Side-chain replacements in an antibody Fv modelled against a Bursaphelenchus molybdopterin synthase sulfur carrier subunit

Target, the Bursaphelenchus molybdopterin synthase sulfur carrier subunit: MPVKVLLFGKAAELAGKKETFLEVHGEIRYETLLSNVFDSLPELNTIRENCVIAVDQKYGSTNEWFHIKDNTEIAIIPPLSGG

Starting Fv, heavy and light variable domains: VH: EVQLQESGPSLVKPSQTLSLTCSVTGDSRTYNSRSWIRKFPGNKLEYMGYISYDGTAYYHPSLKSRISITRDTSKNQYYLQLNSVTTEDTATYYCASGNGHVWGAGTTVTVSS VL: DIVLTQSPATLSVTPGDSVSLSCRASQSVDRLLHWYQQKSHESPRLLIKYASTLESGIPSRFSGSGSGTDFTLSINSVETEDFGMYFCQQTFELPYTFGGGTKLEIK

A model of the two together, with the target as the first chain:
Amino acid sequence: MPVKVLLFGKAAELAGKKETFLEVHGEIRYETLLSNVFDSLPELNTIRENCVIAVDQKYGSTNEWFHIKDNTEIAIIPPLSGG
Amino acid sequence: EVQLQESGPSLVKPSQTLSLTCSVTGDSRTYNSRSWIRKFPGNKLEYMGYISYDGTAYYHPSLKSRISITRDTSKNQYYLQLNSVTTEDTATYYCASGNGHVWGAGTTVTVSS
Amino acid sequence: DIVLTQSPATLSVTPGDSVSLSCRASQSVDRLLHWYQQKSHESPRLLIKYASTLESGIPSRFSGSGSGTDFTLSINSVETEDFGMYFCQQTFELPYTFGGGTKLEIK
């Protein structure tokens, strides 16, 4: 089942939508999850380096693993400054 | 392991519609979009567009008036339709994962009278 | 569209030589620059993603460097299986674009 991805601030502006869905399930690294998001929403590539992904409202970090389930929510949180 | 296989006609007449199918086997669900890329004689590569899991499609501006990329998720198939072809559309057509990890074998399409 | 200019167009080397292939972008693509290898009668194969990250399963003799507009693919001690075409691709801005390629051939 696809998983909901919430887009905030500049990410929503660039994508033209406030939510999307990804086909992602099971164990995934933060960097791989980030790659999947930007593969699906190339419009966000210009802010890729400055975005943080949160999984079920917990910010992720490099090398962290996540367990993604059908009811998991992923959030793309862009930088607030300069933006 | 994910494999992509293109299929369709190898010869199409000018002004007709080119229709290609990408069949995906061994689906890993780690690839959320599929793209179409073509390689012209002379080794020039062109990114034609993609379709993401949610059905959102992007098309190269030069093709926008005559290209369609669609999918059937129940069959795990992705489709390219290019209308009103000319001899300049002669190329090898590839389907690929959006992140470039997997490419199909490619199918050569010649547009000729 | 962002233009990627690859140089040289052809690079003739002897196995064991170390080489560098250049890709120059017409505007900054940050680190969103990727390198592919395509041998005769094969599909392109991803070597390096995001300027410098080696793709899983690719030999460590391949490496990438650069950011912004100037990028380099390096092959340390070329092997006979390395001959073929090399393409760079940017994914910073749609439409994505490819360079014209560098042919690596035996001297």
């Amino acid at each position: 089942m696809p998983v909901k991805v919430l887009l905030f601030g500049k990410a929503a502006e660039l994508a033209g939508k406030k939510e999307t869905f990804l086909e992602v399930h099971g164990e995934i690294r933060y960097e791989t999850l980030l790659s999947n998001v930007f593969d699906s929403l190339p419009e966000l590539n210009t802010i890729r380096e400055n975005c943080v992904i949160a999984v079920d409202q917990k910010y992720g970090s490099t090398n962290e693993w996540f367990h993604i389930k059908d009811n998991t929510e992923i959030a793309i949180i862009p930088p607030l400054s300069g933006g | 392991e994910v494999q992509l296989q293109e299929s369709g006609p190898s010869l199409v007449k000018p002004s007709q519609t080119l229709s290609l199918t990408c069949s995906v086997t061994g689906d890993s669900r780690t690839y959320n979009s599929r793209s179409w890329i073509r390689k012209f004689p002379g080794n020039k590569l062109e990114y034609m567009g993609y379709i993401s899991y949610d059905g959102t499609a992007y098309y190269h501006p030069s093709l926008k008036s005559r290209i369609s990329i669609t999918r059937d998720t129940s069959k795990n198939q992705y489709y390219l339709q290019l209308n009103s072809v000319t001899t300049e559309d002669t190329a090898t057509y590839y389907c690929a994962s959006g992140n470039g990890h997997v490419w199909g074998a490619g199918t050569t399409v010649t547009v000729s009278s | 569209d962002i233009v990627l200019t690859q140089s040289p167009a052809t690079l003739s080397v002897t196995p064991g030589d170390s080489v560098s292939l250049s890709c120059r972008a017409s505007q900054s693509v940050d680190r969103l620059l990727h390198w592919y290898q395509q041998k005769s009668h094969e599909s392109p194969r991803l070597l390096i993603k995001y300027a410098s990250t080696l793709e899983s399963g690719i030999p460590s003799r391949f490496s990438g460097s650069g950011s912004g507009t100037d990028f380099t693919l390096s092959i340390n001690s070329v092997e006979t299986e390395d001959f073929g075409m090399y393409f760079c691709q940017q994914t910073f801005e749609l439409p994505y674009t490819f360079g014209g390629g560098t042919k690596l051939e035996i001297k």

The site comprised a largely helical stretch of the target from S35 to E49, a strand from T20 to L22, and nearby loop residues P2, K17 and E23. Residues are numbered sequentially along each chain, without an antibody numbering scheme. Binder residues are marked heavy or light, and all others belong to the target. Every structure and outcome was computed, and none was confirmed by experiment.

The first round combined heavy T56V with light F92Y. Heavy T56 had hydrogen-bonded to K17, and light F92 had rested against T46. Predicted engagement with the target faded relative to the starting design, which was kept. The variant could not be placed reliably. Valine lacks the hydroxyl that bonded to K17, but either replacement could have been responsible.

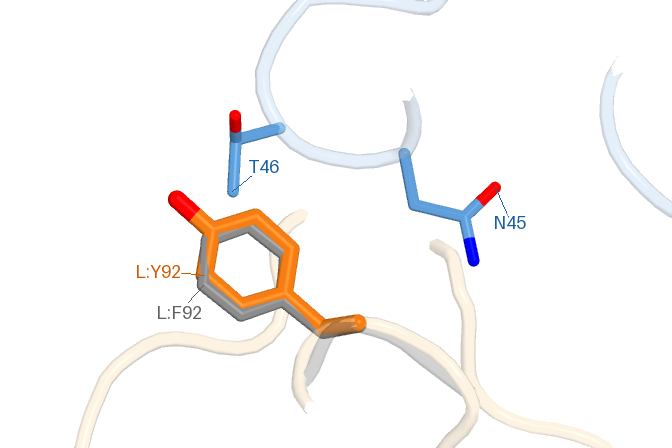
Light F92Y near target N45 and T46, overlaid on the earlier pose, with the old side chain gray, the new one orange and target residues blue. Dashes in these pictures mark polar contacts in a single prediction; a bond that most other predictions lack is treated as absent in the text.

The next round paired light F92Y with light D30W, replacing an aspartate that lay near the like-charged E49. Predicted binding was impaired, and the starting design stayed. No dependable pose emerged, so any benefit from removing the repulsion could not be separated from the cost of larger side chains.

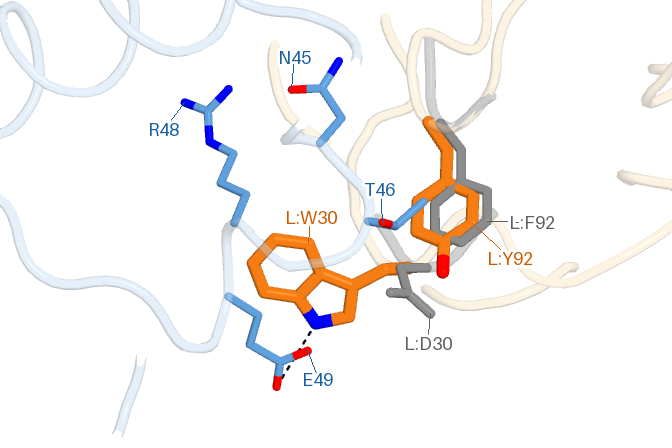
Light F92Y and light D30W beside target N45, T46, R48 and E49.

Heavy S33G and light Y96S followed. Heavy S33 had hydrogen-bonded to D39, while light Y96 had touched P42 and bonded to N45. Computed affinity fell far below that of the starting design. The pose was uncertain, though trimming both side chains plausibly removed support from the helical stretch.

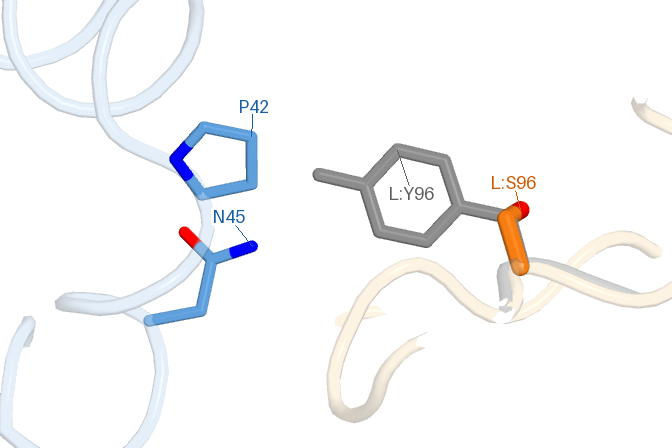
Light Y96S with target P42 and N45, overlaid on the earlier pose.

Heavy Y50L and heavy S52Q altered the second heavy loop, where the tyrosine had lain against P42 and the serine had only grazed S40. The variant showed improved predicted binding and became the best design so far. Heavy L50 kept the P42 contact, and heavy Q52 touched P42 and hydrogen-bonded to K17 and E43. Light Y50 gained a bond to D39 as the heavy N99 backbone lost one. Glutamine's longer reach may have helped, although neither replacement was tested alone.

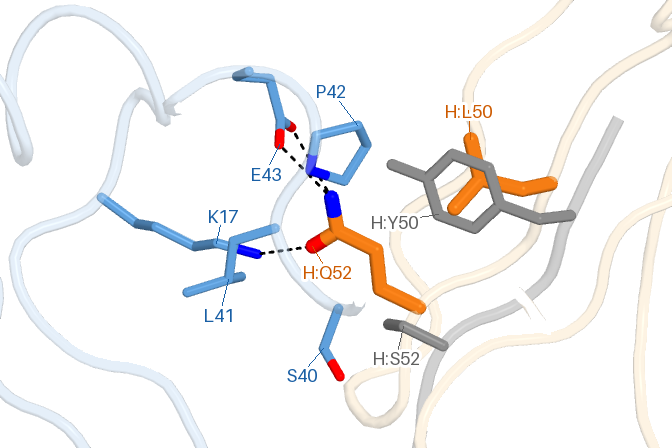
Heavy S52Q and heavy Y50L among target K17, S40, L41, P42 and E43.

On this design, heavy L50Y and light F92Y replaced residues touching P42 and T46, respectively. Modelled affinity decreased, and both were dropped. The tyrosines kept those contacts and heavy Y50 added a bond to E43, but light D30 lost contact with E49 and light L94 with P42. The added bulk may have displaced neighbouring loops.

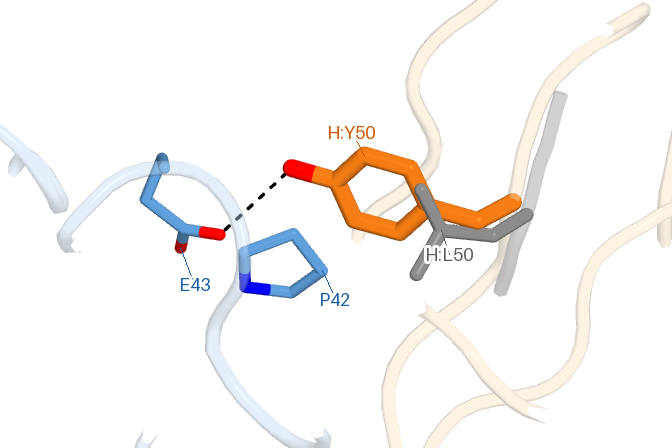
Heavy L50Y next to target P42 and E43.

Light Y96F removed only the hydroxyl from a ring that had touched P42 and hydrogen-bonded to N45. The change seemed to help in the prediction and was carried forward. The ring stayed against P42 without the bond. Burying a hydroxyl beside the nonpolar proline may have cost more than its hydrogen bond repaid.

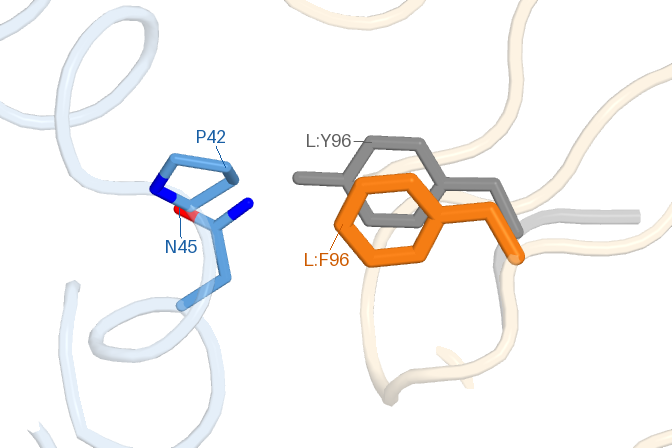
Light Y96F beside target P42 and N45.

Heavy T56D and heavy H101Y came next. The threonine had bonded to K17, and the histidine had scarcely reached D39. Predicted engagement intensified, making this the best design so far. Heavy D56 formed a salt bridge with K17, alongside that of heavy D54, while heavy Y101 lay against D39 and hydrogen-bonded to it. Heavy Y53 also gained contact with L22, and light Y50 lost a bond to R48. Both new side chains complemented their partners' charges, so either could have driven the gain.

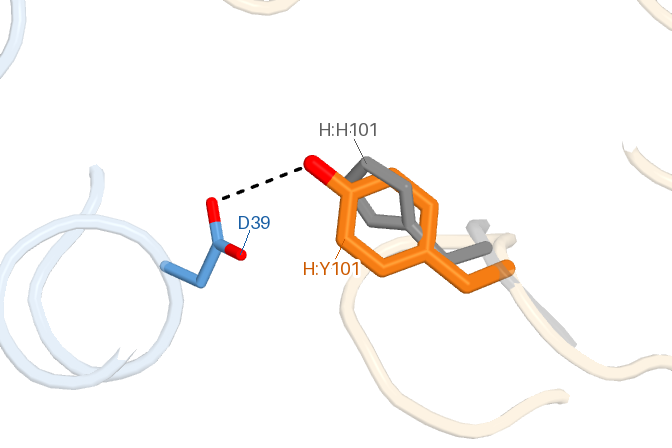
Heavy H101Y beside target D39.

Heavy N99Q lengthened a side chain that had bonded to the D39 backbone. Computed binding was impaired, and the asparagine was retained. The glutamine bonded to N45 and the backbones of F38 and D39, and touched P42, while heavy N32 lost S40 and light Y50 lost S35. The longer side chain may have unsettled its neighbours, but the contacts gave no clear explanation.

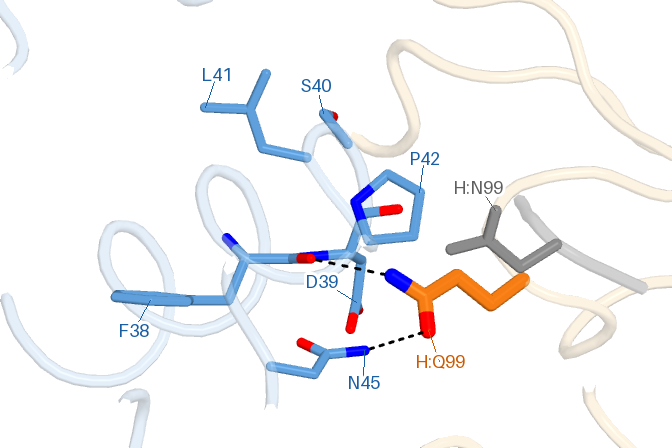
Heavy N99Q among target F38, D39, S40, L41, P42 and N45.

Heavy Y53F was then combined with light F96Y. Heavy Y53 had covered P2, F21, L22 and E23 and hydrogen-bonded to E23, and light F96 had touched P42. Predicted affinity dropped sharply against the best design so far. Heavy F53 lost the E23 bond and the L22 contact, while light Y96 regained its N45 bond. Reversing the earlier light Y96F gain probably contributed, leaving the value of the heavy Y53 hydroxyl unresolved.

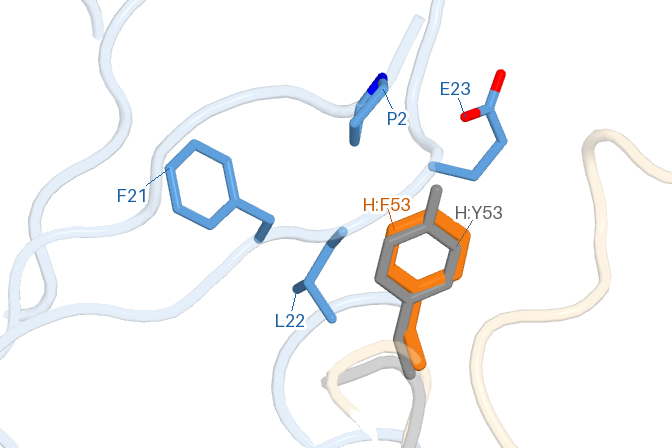
Heavy Y53F against target P2, F21, L22 and E23.

Heavy Q52A and heavy Y53A shortened both that tyrosine and the glutamine bonded to K17, E43 and the S40 backbone. The variant showed greatly reduced predicted binding and was discarded. It had no reliable placement, consistent with the loss of a loop surface joining the target's strand and helical regions.

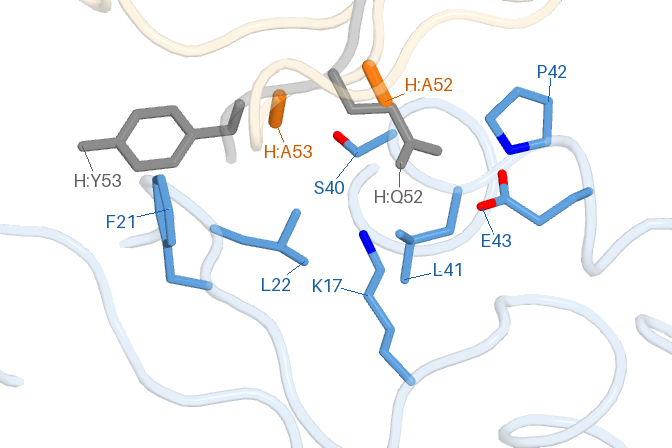
Heavy Y53A and heavy Q52A near target K17, F21, L22 and S40 to E43.

Light D30L and light F92V replaced the aspartate against E49 and the ring against N45 and T46. Modelled affinity decreased steeply, and neither was kept. The pose shifted, light L30 made no lasting contact, and light V92 only brushed T46. Lost packing may have outweighed any relief of charge repulsion.

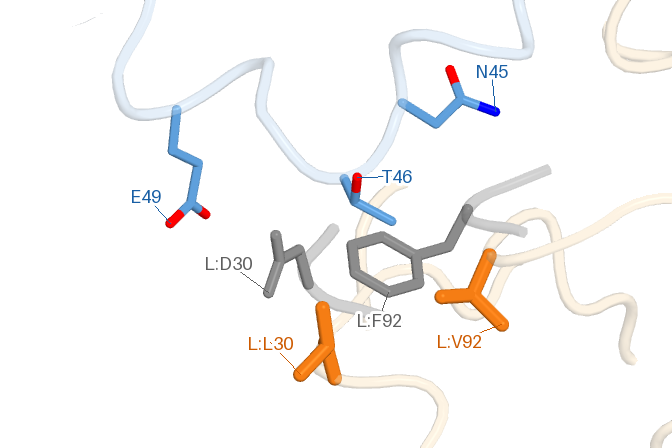
Light F92V and light D30L near target N45, T46 and E49.

Heavy N99Q was next paired with light D30G, at positions that had met the D39 backbone and E49. The pair seemed to hurt badly in the prediction and was rejected. The binder's position was uncertain. Because heavy N99Q alone had cost less, the glycine probably added to the loss, perhaps by loosening its loop.

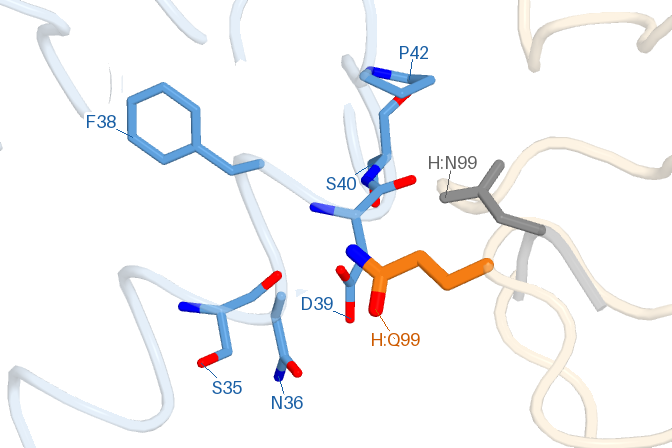
Heavy N99Q near target S35, N36, F38, D39, S40 and P42, overlaid on the earlier pose.

Light F96I exchanged the ring against P42 for a branched aliphatic side chain. Predicted engagement remained about steady, and the phenylalanine stayed. The isoleucine made only marginal contact with P42, but light L94 now touched the proline, and heavy N32 lost S40. Nonpolar character appeared to matter more here than aromaticity.

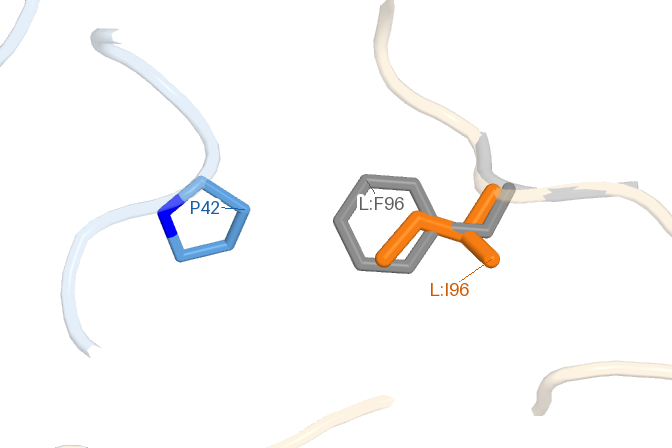
Light F96I beside target P42.

Light Y50W accompanied light F92Q. The tyrosine had touched S35 and R48 and bonded to D39, while the phenylalanine had covered N45 and T46. Computed binding was impaired, so both were dropped. The tryptophan kept only R48, the glutamine hardly reached T46, and heavy Y101 also lost its D39 bond. Weaker bonding to D39 or thinner packing at T46 could explain the decline.

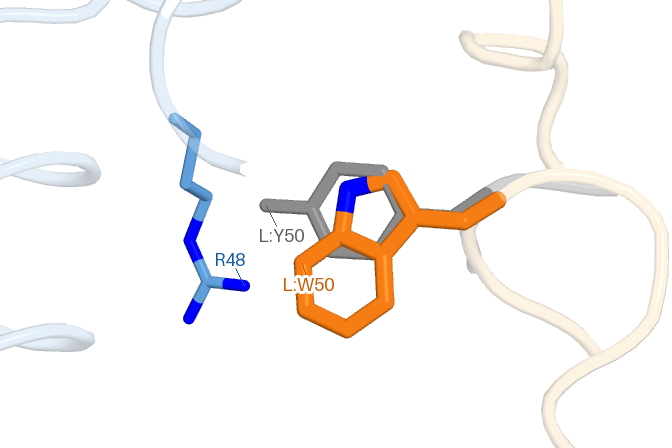
Light Y50W beside target R48, with the earlier binder overlaid on the new pose.

Heavy Y53P and light F92D removed the rings that had covered the strand region and N45 and T46, respectively. Predicted affinity fell far below that of the best design so far. No trustworthy pose was obtained. Proline may have distorted the heavy loop, and aspartate added negative charge near an already acidic surface.

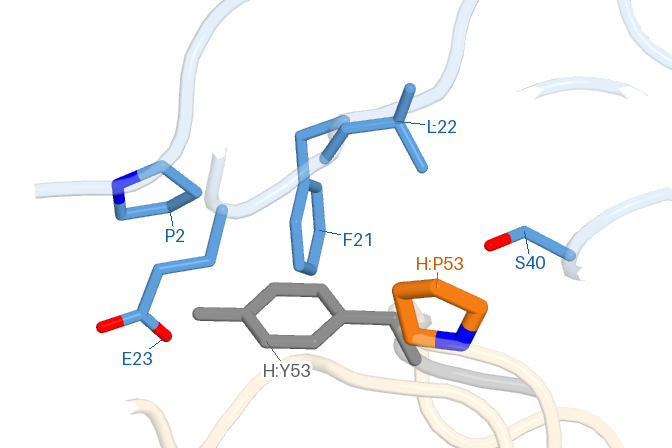
Heavy Y53P near target P2, F21, L22, E23 and S40.

Light Y50T and light L94F replaced the tyrosine spanning S35, D39 and R48 and a leucine resting against E43. The variant showed much weaker predicted binding and was set aside. Neither new residue held a consistent contact. Threonine was probably too short, and phenylalanine may have fitted the leucine's space poorly.

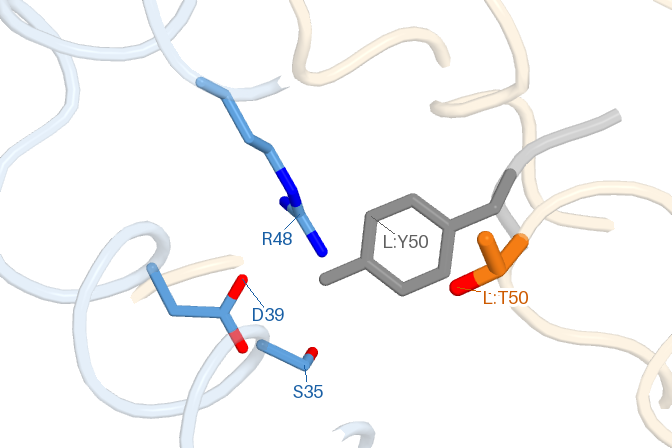
Light Y50T near target S35, D39 and R48.

Light L94G alone removed the side chain against E43. Modelled affinity decreased greatly, and the leucine was retained. The glycine made no stable contact, and heavy N32 lost S40, although that had also happened without penalty under light F96I. The leucine likely supplied packing or steadied its loop.

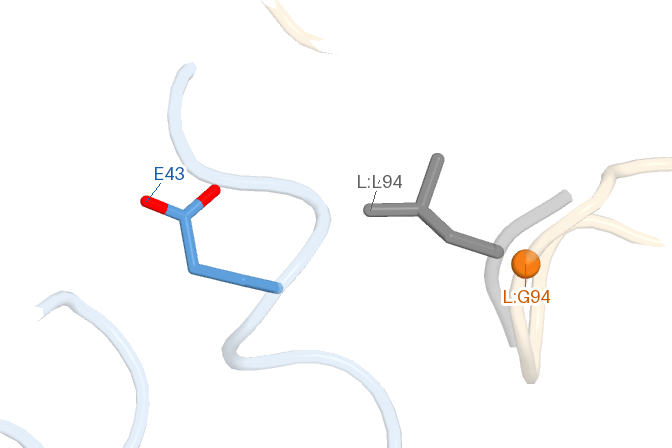
Light L94G beside target E43.

The best design overall carried heavy Y50L, S52Q, T56D and H101Y with light Y96F. It was predicted to bind far better than the starting Fv, and its interface was modelled with confidence.

Final Fv: VH: EVQLQESGPSLVKPSQTLSLTCSVTGDSRTYNSRSWIRKFPGNKLEYMGLIQYDGDAYYHPSLKSRISITRDTSKNQYYLQLNSVTTEDTATYYCASGNGYVWGAGTTVTVSS VL: DIVLTQSPATLSVTPGDSVSLSCRASQSVDRLLHWYQQKSHESPRLLIKYASTLESGIPSRFSGSGSGTDFTLSINSVETEDFGMYFCQQTFELPFTFGGGTKLEIK

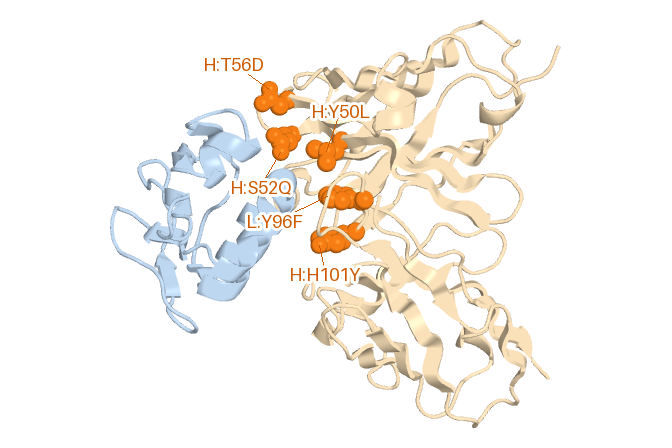
The whole final complex, with the target pale blue, the binder pale orange and side chains differing from the start as orange spheres.

The predictions favored a heavy loop with acidic D54 and D56 facing K17, a long polar Q52 linking K17, S40 and E43, and Y53 covering P2 and F21 to E23, with heavy N32 alongside. Heavy L50 was favored in combination with Q52. Around D39 they favored tyrosines at heavy 101 and light 50, and asparagine over glutamine at heavy 99. On the light chain, they favored nonpolar phenylalanine or isoleucine at 96 by P42, leucine at 94 by E43, and phenylalanine at 92 over N45 and T46.

The clearest single replacements to avoid were light L94G and heavy N99Q, along with tyrosine at light 96. Variants that shortened the contacting rings at heavy 53, light 50 or light 92, or replaced light D30 despite its like-charged neighbour E49, also fared worse, though only as paired replacements. Additional hydrogen bonds did not by themselves improve predicted binding.